# Design review: a nanobody against bacterial DNA topoisomerase IV

The target was bacterial DNA topoisomerase IV, represented by a sequence that may cover only one domain.

Target sequence: MKSIALFFTLFLILSCNQPERNCTDFKTGNFKFNYLVDGKEHVGHITRTDDLQIETYGTRVDSSEVRWVNDCEVIFRTINPKSMAERKDIHIKIITTTADSYTFEYSYVGEVAKQKGEAFKVD

Starting nanobody, 122 residues: EVQLVESGGGLVQPGRSLTLSCAASGFTVDGETMGWYRQAPGKQRELVAAILRDVTFYADSVKGRFTISRDNAKNSIYLQMNSLRPEDTALYYCALIIPPSGYSPDDDYDYWGQGTQVTVSS

The predicted pose of the binder on its target:
Amino acid sequence: MKSIALFFTLFLILSCNQPERNCTDFKTGNFKFNYLVDGKEHVGHITRTDDLQIETYGTRVDSSEVRWVNDCEVIFRTINPKSMAERKDIHIKIITTTADSYTFEYSYVGEVAKQKGEAFKVD
Amino acid sequence: EVQLVESGGGLVQPGRSLTLSCAASGFTVDGETMGWYRQAPGKQRELVAAILRDVTFYADSVKGRFTISRDNAKNSIYLQMNSLRPEDTALYYCALIIPPSGYSPDDDYDYWGQGTQVTVSS
């Protein structure tokens, strides 16, 4: 690929043209989401503001403090956690976005296991 | 002792409005996650609305018709219910949503009031 450095000369512009993730479009609002826990799909709702969110699924309500660490990564700290697992902060990384949806990975801070999910803007 | 006392239920015609009130004692509603649940006979209890500070949630079935609010001075939360439908007929409960330690199949150890009946009928 030495002479195809030519090909890469052309790519100077192309490496700047990666599809932009529009993560900041999802900092606040109302969302429906799904995620996998041990291979099972869970569906819920989120209402998020600059610093707080309410997440619901079934009859359960989880409240969290919200802290964005960059445009695409956020930490949730559960308020009044129900279990020792919920005392751990949750790290969310937005992977892809569309005009009205995003995909994400989530993990407990300090753990290596990651789960995947998808969220959709709702009214 | 945590106590939640609901009021404001009643029998109303479809299309009318009601305001439910929940007076709390034994804790301050400011800074807590509070909610309204409802249960119709023979149906599972469902979450209707929740509030934490200025963050609110509404079930799809009530969005646009119901409004949850909090009055810190009165240590109370409210549910304004507009455009009521027969499907809104249920016993409505106020809840302080504080998760218990451990796990259970129900995961429902929140504090509850006695409920107030809302009946929407011609």
């Amino acid at each position: 690929m030495k002479s195809i450095a030519l090909f890469f000369t052309l790519f100077l512009i192309l490496s700047c043209n990666q599809p932009e993730r529009n993560c900041t479009d999802f900092k606040t609002g109302n969302f429906k989401f799904n995620y996998l826990v041990d291979g099972k799909e869970h569906v819920g709702h989120i209402t998020r503001t600059d610093d707080l969110q309410i997440e619901t699924y079934g009859t359960r309500v989880d409240s969290s403090e919200v802290r964005w660490v960059n445009d695409c990564e956020v930490i949730f700290r559960t308020i009044n956690p129900k279990s020792m697992a919920e005392r751990k902060d949750i790290h969310i990384k937005i992977i892809t976005t569309t005009a009205d949806s995003y995909t994400f990975e989530y993990s407990y801070v300090g753990e290596v296991a990651k789960q995947k999910g998808e969220a959709f803007k709702v009214d | 002792e945590v106590q939640l006392v609901e009021s404001g239920g009643g029998l109303v015609q479809p299309g009318r409005s009601l305001t439910l009130s929940c007076a709390a004692s034994g804790f301050t509603v400011d800074g807590e996650t509070m909610g309204w649940y409802r249960q119709a006979p023979g149906k599972q209890r469902e979450l209707v609305a929740a509030i934490l500070r200025d963050v609110t949630f509404y079930a799809d079935s009530v969005k646009g018709r119901f409004t949850i609010s909090r009055d810190n001075a009165k240590n109370s939360i409210y549910l304004q219910m507009n455009s009521l439908r027969p499907e809104d007929t249920a016993l409505y409960y106020c809840a302080l949503i504080i998760p218990p330690s451990g796990y259970s199949p129900d995961d429902d150890y929140d504090y509850w009031g006695q409920g107030t009946q809302v009946t929407v009928s011609s």

The site lay across several strands and adjoining loops of the target, including Thr47, Leu52, Ile54, Thr56, Val61 and Asn80. The starting binder covered the strands mainly with CDR2 and framework residues, while CDR1 supplied hydrogen bonds and CDR3 met target Arg60 and Val61. Numbering is sequential along each chain and follows no antibody scheme.

All structures and outcomes here were computed by a structure prediction model, so real binding may differ.

## 1. Position 109

Changing binder tyrosine 109 to asparagine in CDR3 raised predicted affinity, and the variant became the running best. The tyrosine had made no stable contact, whereas asparagine lay against target Lys82. Binder Pro99 and Ser101 also gained hydrogen bonds to the backbone of target Lys82 and Ser83, suggesting that the smaller residue let CDR3 settle against that stretch.

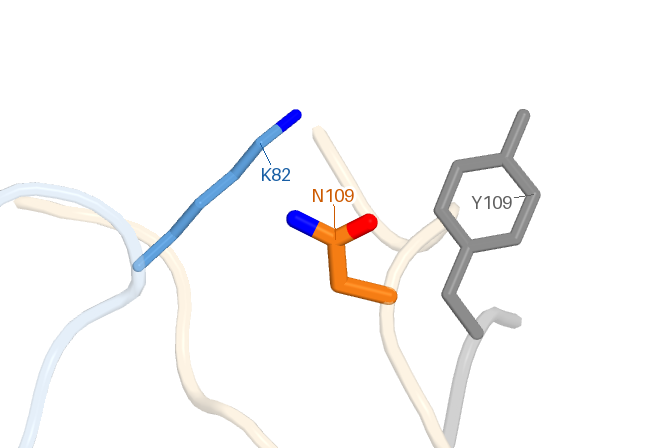
Tyrosine 109 to asparagine beside target Lys82, with the old side chain gray, the new one orange and the target blue. Throughout, dashed lines are the polar contacts of just the one model drawn; a bond that most other predictions lack is treated as absent in the text.

## 2. Position 55

Valine 55 to isoleucine in CDR2 left predicted binding about the same and was not kept. Valine already sat among target Thr47, Thr49, Leu52 and Ile54. The slightly larger isoleucine also reached target Gln53, with no evident benefit.

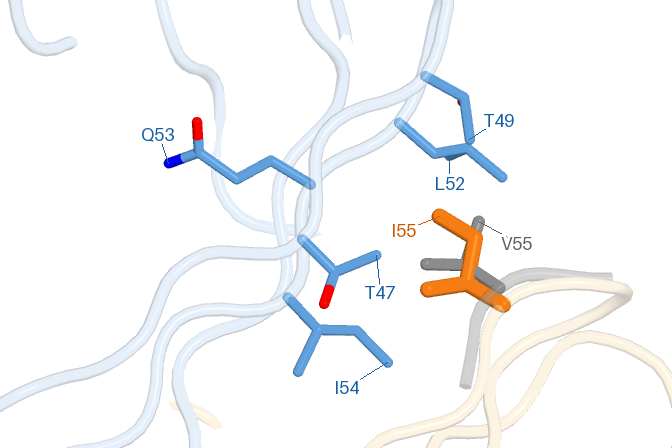
Valine 55 to isoleucine among target Thr47, Thr49, Leu52, Gln53 and Ile54.

## 3. Positions 31, 101 and 107

This step combined glycine 31 to proline in CDR1 with serine 101 to threonine and aspartate 107 to asparagine in CDR3. Predicted affinity fell sharply, and all were discarded. Position 31 lost its backbone hydrogen bond to target Asn80, plausibly because proline restricts the backbone and lacks an amide hydrogen. Binder Thr101 stayed against target Glu86 without bonding to Ser83, while binder Asn107 gained a bond to the backbone of target Thr59. No substitution could be blamed individually.

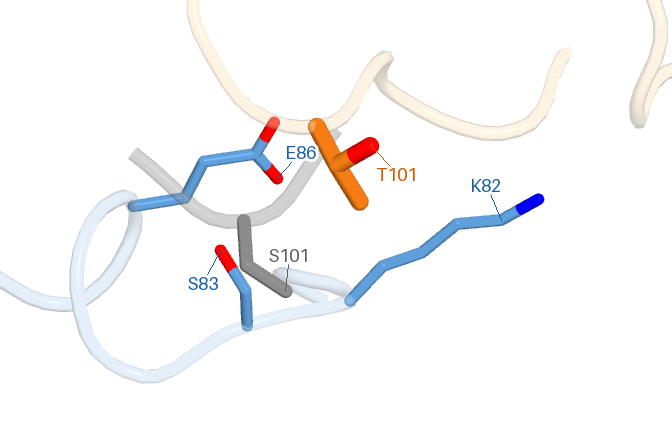
Serine 101 to threonine near target Lys82, Ser83 and Glu86, with the old binder overlaid on the new pose.

## 4. Position 106

Predicted binding was weaker with aspartate 106 to asparagine in CDR3, so the aspartate stayed. It had only grazed target Arg60, and asparagine found no lasting partner. Binder Ser101 also lost its contacts with target Ser83 and Glu86, which suggested an indirect effect on loop shape.

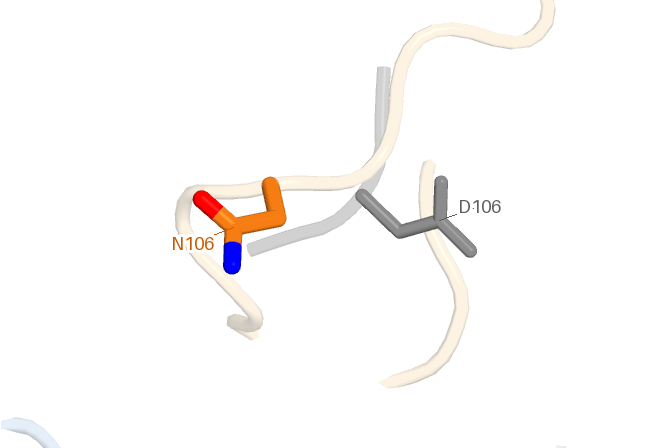
Aspartate 106 to asparagine, with the old binder overlaid on the new pose and no target residue near enough to draw.

## 5. Position 32

Glutamate 32 to glutamine in CDR1 caused a large drop in predicted affinity and was rejected. Both side chains hydrogen-bonded to target Asn80, so that contact did not explain the result. However, binder Gly31, Pro99 and Ser101 lost their bonds to target Asn80, Lys82 and Ser83, respectively. The charge may have helped to position both binder loops.

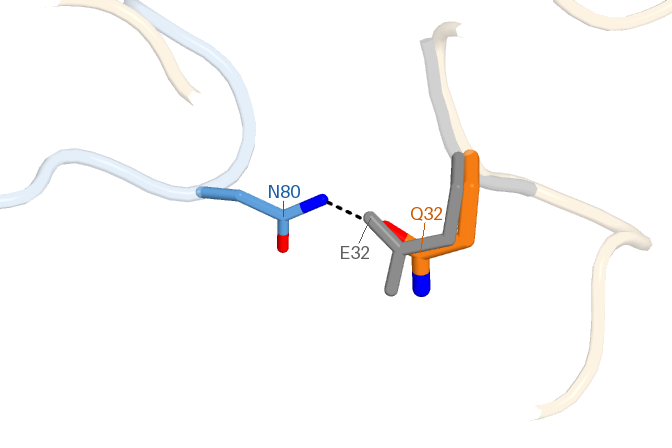
Glutamate 32 to glutamine beside target Asn80.

## 6. Positions 53, 97 and 99

Arginine 53 to glutamate in CDR2, with isoleucine 97 to valine and proline 99 to threonine in CDR3, lowered predicted affinity, and the running best stood. The first two positions still met target Leu52 and Val61. Threonine, though, gave up proline's packing on target Thr78 and its backbone bond to Lys82. CDR3 found other contacts, but bonds to target Asn80 and Ser83 disappeared. Losing proline's rigidity was one possible cause.

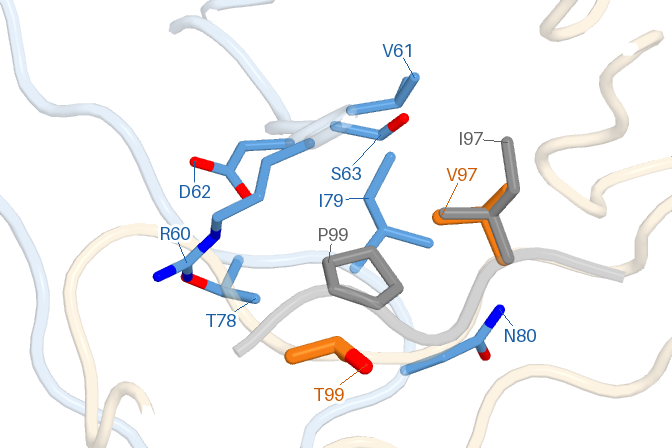
Proline 99 to threonine and isoleucine 97 to valine near target Arg60 through Ser63 and Thr78 through Asn80.

## 7. Positions 103 and 105

With tyrosine 103 to lysine and proline 105 to glutamate in CDR3, predicted binding was stronger, and both were carried forward. Lysine kept only packing on target Tyr108, giving up the tyrosine's hydrogen bonds and its contacts with target Glu55, Ile90 and Tyr106. Binder Glu105 took over from Ser104 in making a backbone bond to target Arg60, and framework Asp60 regained a salt bridge with target Lys32. These exchanges did not clearly account for the gain.

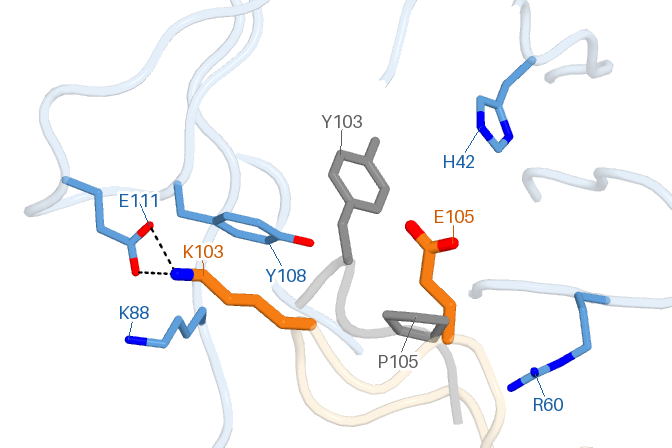
Tyrosine 103 to lysine and proline 105 to glutamate near target Arg60, Lys88 and Tyr108, with the old binder overlaid on the new pose.

## 8. Positions 32, 53 and 97

Glutamate 32 to threonine, arginine 53 to isoleucine and isoleucine 97 to methionine altered all three CDRs. Predicted binding was far weaker, and the set was dropped. The original residues had met target Asn80, Leu52 and Val61, but the variant could not be placed reliably on the target, leaving no contacts to interpret.

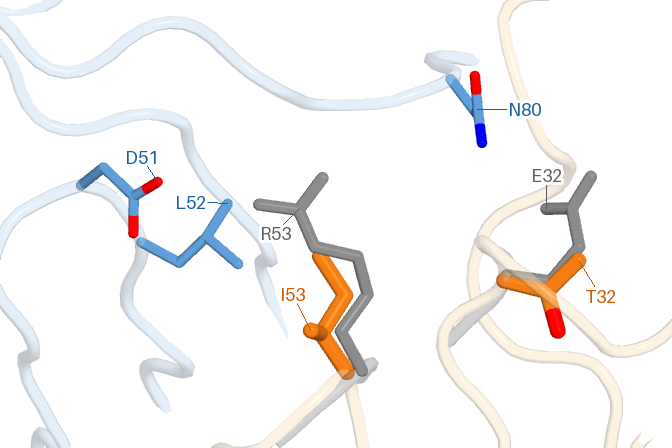
Arginine 53 to isoleucine and glutamate 32 to threonine near target Asp51, Leu52 and Asn80, with the variant overlaid on the earlier pose.

## 9. Positions 53, 56 and 100

Predicted affinity held roughly steady after arginine 53 to lysine and threonine 56 to lysine in CDR2, plus proline 100 to valine in CDR3. None was retained. Position 53 still lay against target Leu52, and position 56 bonded to target Thr47 through its backbone, which need not depend on the side chain. Valine loosened the contact with target Asp62, while binder Ser101 traded its bond to target Ser83 for bonds to the backbone of Glu86 and Lys88.

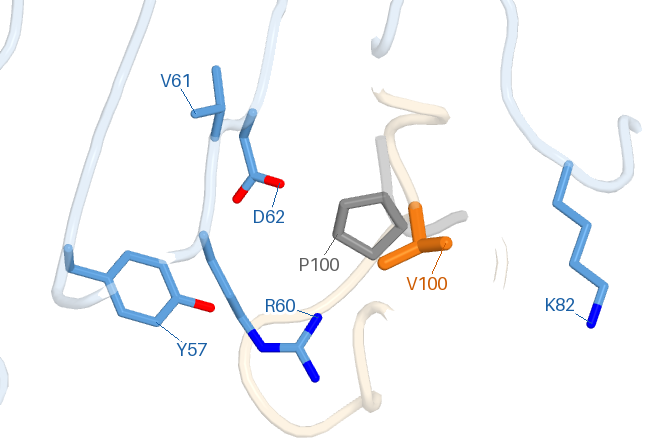
Proline 100 to valine near target Tyr57, Arg60, Val61, Asp62 and Lys82.

## 10. Positions 57, 101 and 105

Phenylalanine 57 to isoleucine in CDR2 came with serine 101 to tyrosine and glutamate 105 to phenylalanine in CDR3. Predicted affinity fell, leaving the running best unchanged. Isoleucine touched more target residues, adding Ile46, Thr47 and Ile54. In CDR3, however, hydrogen bonds to target Lys82, Ser83, Lys88 and Arg60 vanished. The bulky rings may have suited this polar surface poorly, although their effects were not isolated.

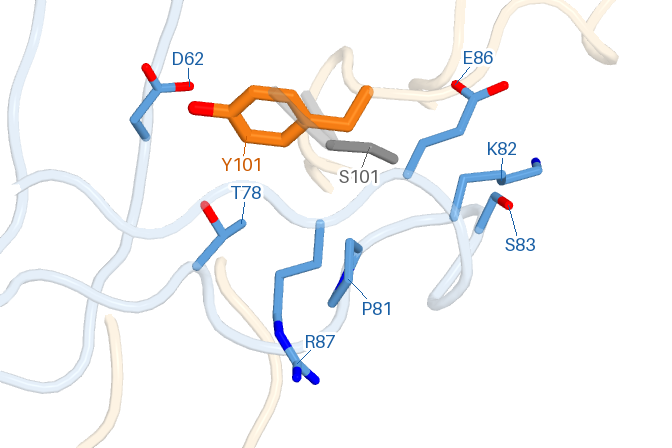
Serine 101 to tyrosine near target Lys82, Ser83, Glu86 and Arg87.

## 11. Positions 98, 103 and 106

Isoleucine 98 to tyrosine, lysine 103 to tyrosine and aspartate 106 to threonine, all in CDR3, together strengthened predicted binding and gave a new running best. Binder Tyr98 kept the packing on target Lys82, added packing and a hydrogen bond with Glu86, and bonded to Asn80 through its backbone. Tyrosine suits such a surface because its ring can rest on the carbon chains of charged residues while its hydroxyl bonds to a carboxylate.

The pose shifted, with binder Pro100 meeting target Asn80 as CDR1 lost its bonds there. Positions 103 and 106 made no stable contact, but could have contributed through loop shape.

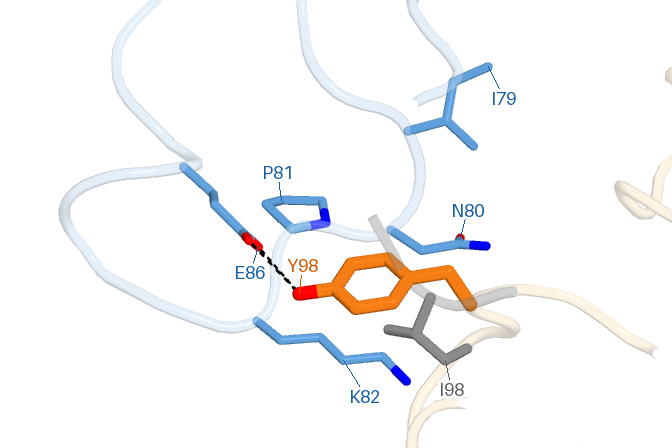
Isoleucine 98 to tyrosine beside target Ile79, Asn80, Pro81, Lys82 and Glu86.

## 12. Positions 54 and 57

Aspartate 54 to threonine and phenylalanine 57 to threonine in CDR2 made predicted binding much weaker, and neither was kept. Position 54 lost only a glancing contact with target Thr49. At position 57, threonine met target Ile54 but no longer covered His45 and Thr56, and binder Tyr98 lost its packing on target Glu86. Removal of the broad aromatic face seemed the likelier cause, though the pair was not separated.

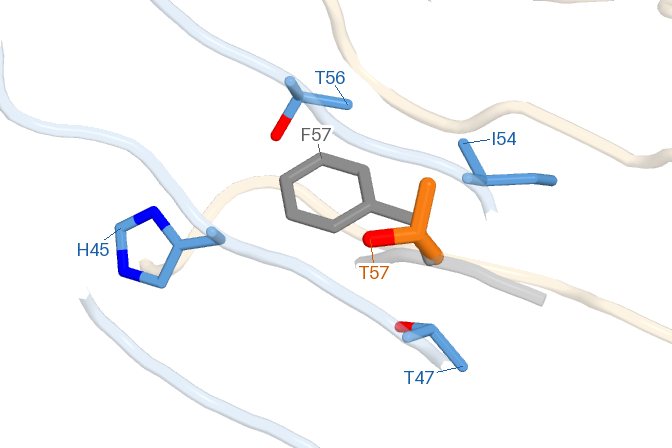
Phenylalanine 57 to threonine near target His45, Thr47, Ile54 and Thr56.

## 13. Position 53

On its own, arginine 53 to threonine in CDR2 reduced predicted affinity and was set aside. Threonine still touched target Leu52 but could not form the salt bridge that arginine now made with target Asp51. A restored bond from binder Glu32 to target Asn80 apparently did not compensate.

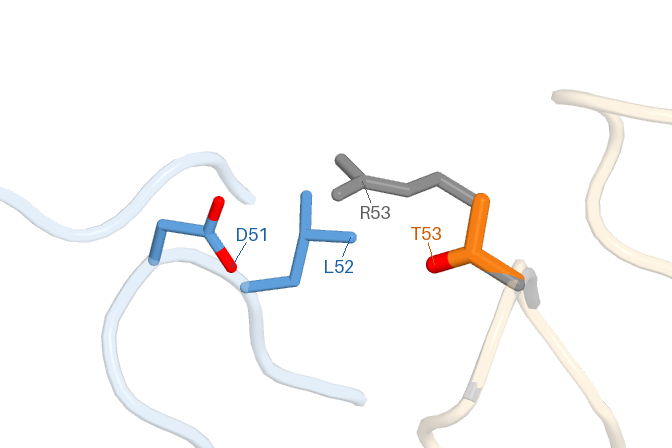
Arginine 53 to threonine beside target Asp51 and Leu52.

## 14. Position 99

Proline 99 to glutamate in CDR3 sent predicted affinity steeply down, so proline remained. The backbone bond to target Lys82 disappeared and the pose moved. Neighbouring binder Tyr98 lost its packing on that lysine and its bonds to target Asn80 and Glu86. Proline's constrained backbone had probably helped to hold the tyrosine in place.

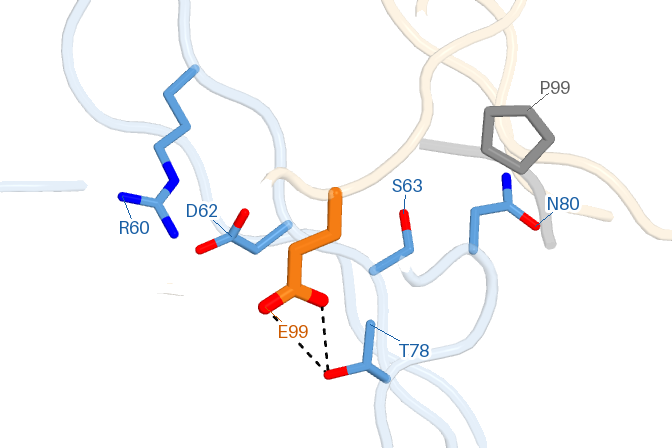
Proline 99 to glutamate near target Arg60, Asp62, Thr78 and Asn80, with the old binder overlaid on the new pose.

## 15. Position 97

After isoleucine 97 to alanine in CDR3, predicted binding was far weaker, and the substitution was rejected. Alanine scarcely reached target Val61, against which isoleucine had rested. The binder shifted, bringing its Ala50 onto that valine, and its Tyr98 lost the hydrogen bonds to target Asn80 and Glu86. Hydrophobic bulk here appeared to anchor the base of CDR3.

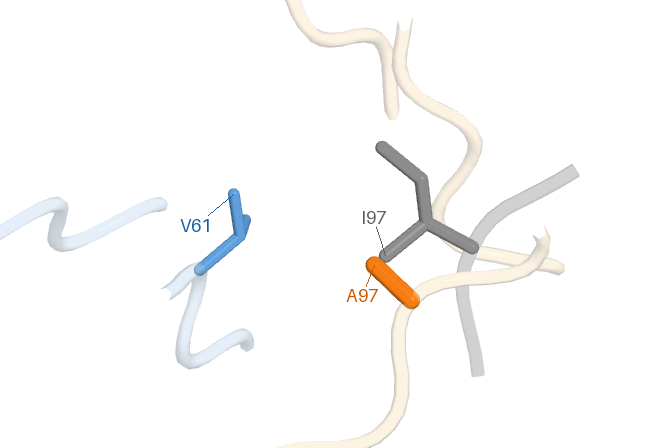
Isoleucine 97 to alanine beside target Val61.

## 16. Positions 52, 98 and 110

This step joined leucine 52 to valine in CDR2 with tyrosine 98 to phenylalanine and aspartate 110 to asparagine in CDR3. Predicted affinity fell, and the running best was retained. In a shifted pose, valine kept target Ile54 but exchanged Leu52 for Ser63, and position 110 still had no steady partner. Phenylalanine lay against target Asn80 and Lys82 but lost Glu86, consistent with a role for the hydroxyl without proving one.

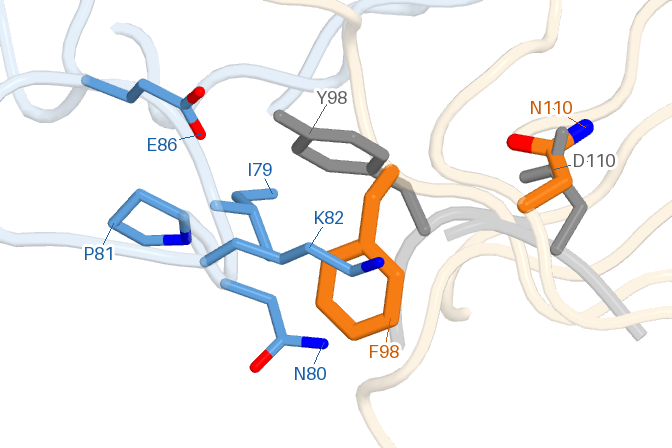
Tyrosine 98 to phenylalanine and aspartate 110 to asparagine, with target Ile79 through Lys82 and Glu86.

## 17. Position 53

Arginine 53 to lysine in CDR2 made little difference to predicted affinity, and arginine stayed. Lysine met target Leu52 without the salt bridge to Asp51. Loss of that bridge alone was therefore unlikely to explain step 13, and side-chain length or general positive charge may have mattered more.

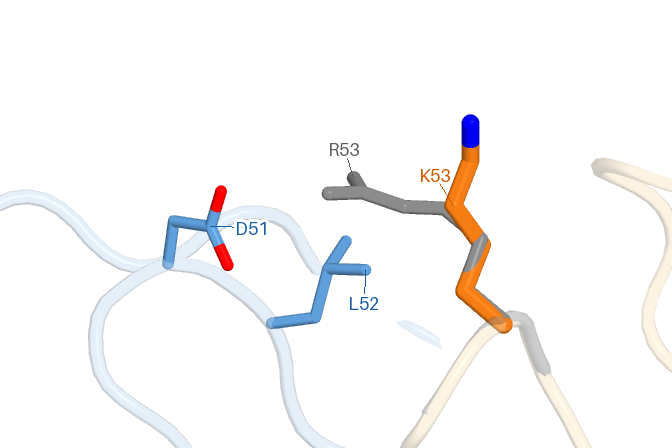
Arginine 53 to lysine beside target Asp51 and Leu52.

## 18. Positions 57 and 97

Phenylalanine 57 to glutamine in CDR2 and isoleucine 97 to methionine in CDR3 weakened predicted binding and were not adopted. Glutamine added hydrogen bonds to target Thr47, Thr56 and the Ile54 backbone, while methionine still met target Val61. Yet the pose moved, binder Thr56 lost its backbone bond to target Thr47, and binder Tyr98 parted from target Glu86. The new polar contacts seemingly did not repay these losses.

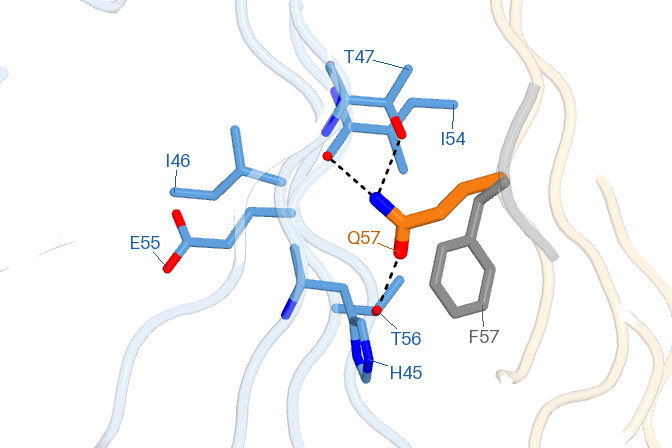
Phenylalanine 57 to glutamine near target His45, Thr47, Ile54 and Thr56.

## The resulting design

The best design came from step 11, with predicted binding far stronger than at the start. It carried isoleucine 98 to tyrosine, proline 105 to glutamate, aspartate 106 to threonine and tyrosine 109 to asparagine, position 103 having returned to tyrosine. Its interface was predicted with confidence.

Final sequence: EVQLVESGGGLVQPGRSLTLSCAASGFTVDGETMGWYRQAPGKQRELVAAILRDVTFYADSVKGRFTISRDNAKNSIYLQMNSLRPEDTALYYCALIYPPSGYSETDDNDYWGQGTQVTVSS

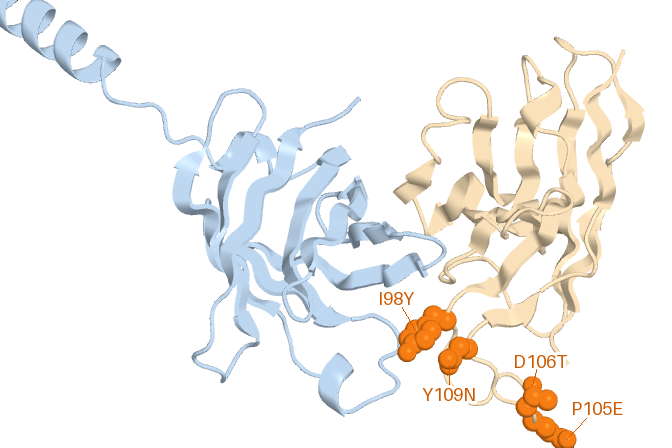
The final complex, with the target pale blue, the binder pale orange and side chains that differ from the start as orange spheres.

## What the target wants from a binder

On the target's strands, the predictions favored hydrophobic cover: binder Ile97 on target Val61, binder Phe57 over target His45 and Thr56, and binder Leu52 and Val55 around target Leu52 and Ile54. Isoleucine served about equally well at 55, and a long, positive side chain was preferred at 53. Binder Thr33, Tyr37 and Leu47 completed this surface but were never varied.

Around target Asn80, Lys82 and Glu86, the favored arrangement was binder Tyr98 followed by a rigid Pro99. Asparagine was preferred to tyrosine at 109, possibly through its effect on CDR3 shape.

The predictions argued against alanine at 97, glutamate at 99, threonine at 53 and, in the earlier pose, glutamine at 32 or asparagine at 106. Every variant lacking Phe57 also fared worse, though always alongside other substitutions. Extra contacts alone were a poor guide, particularly when existing hydrogen bonds to the target's Asn80 to Glu86 stretch were lost.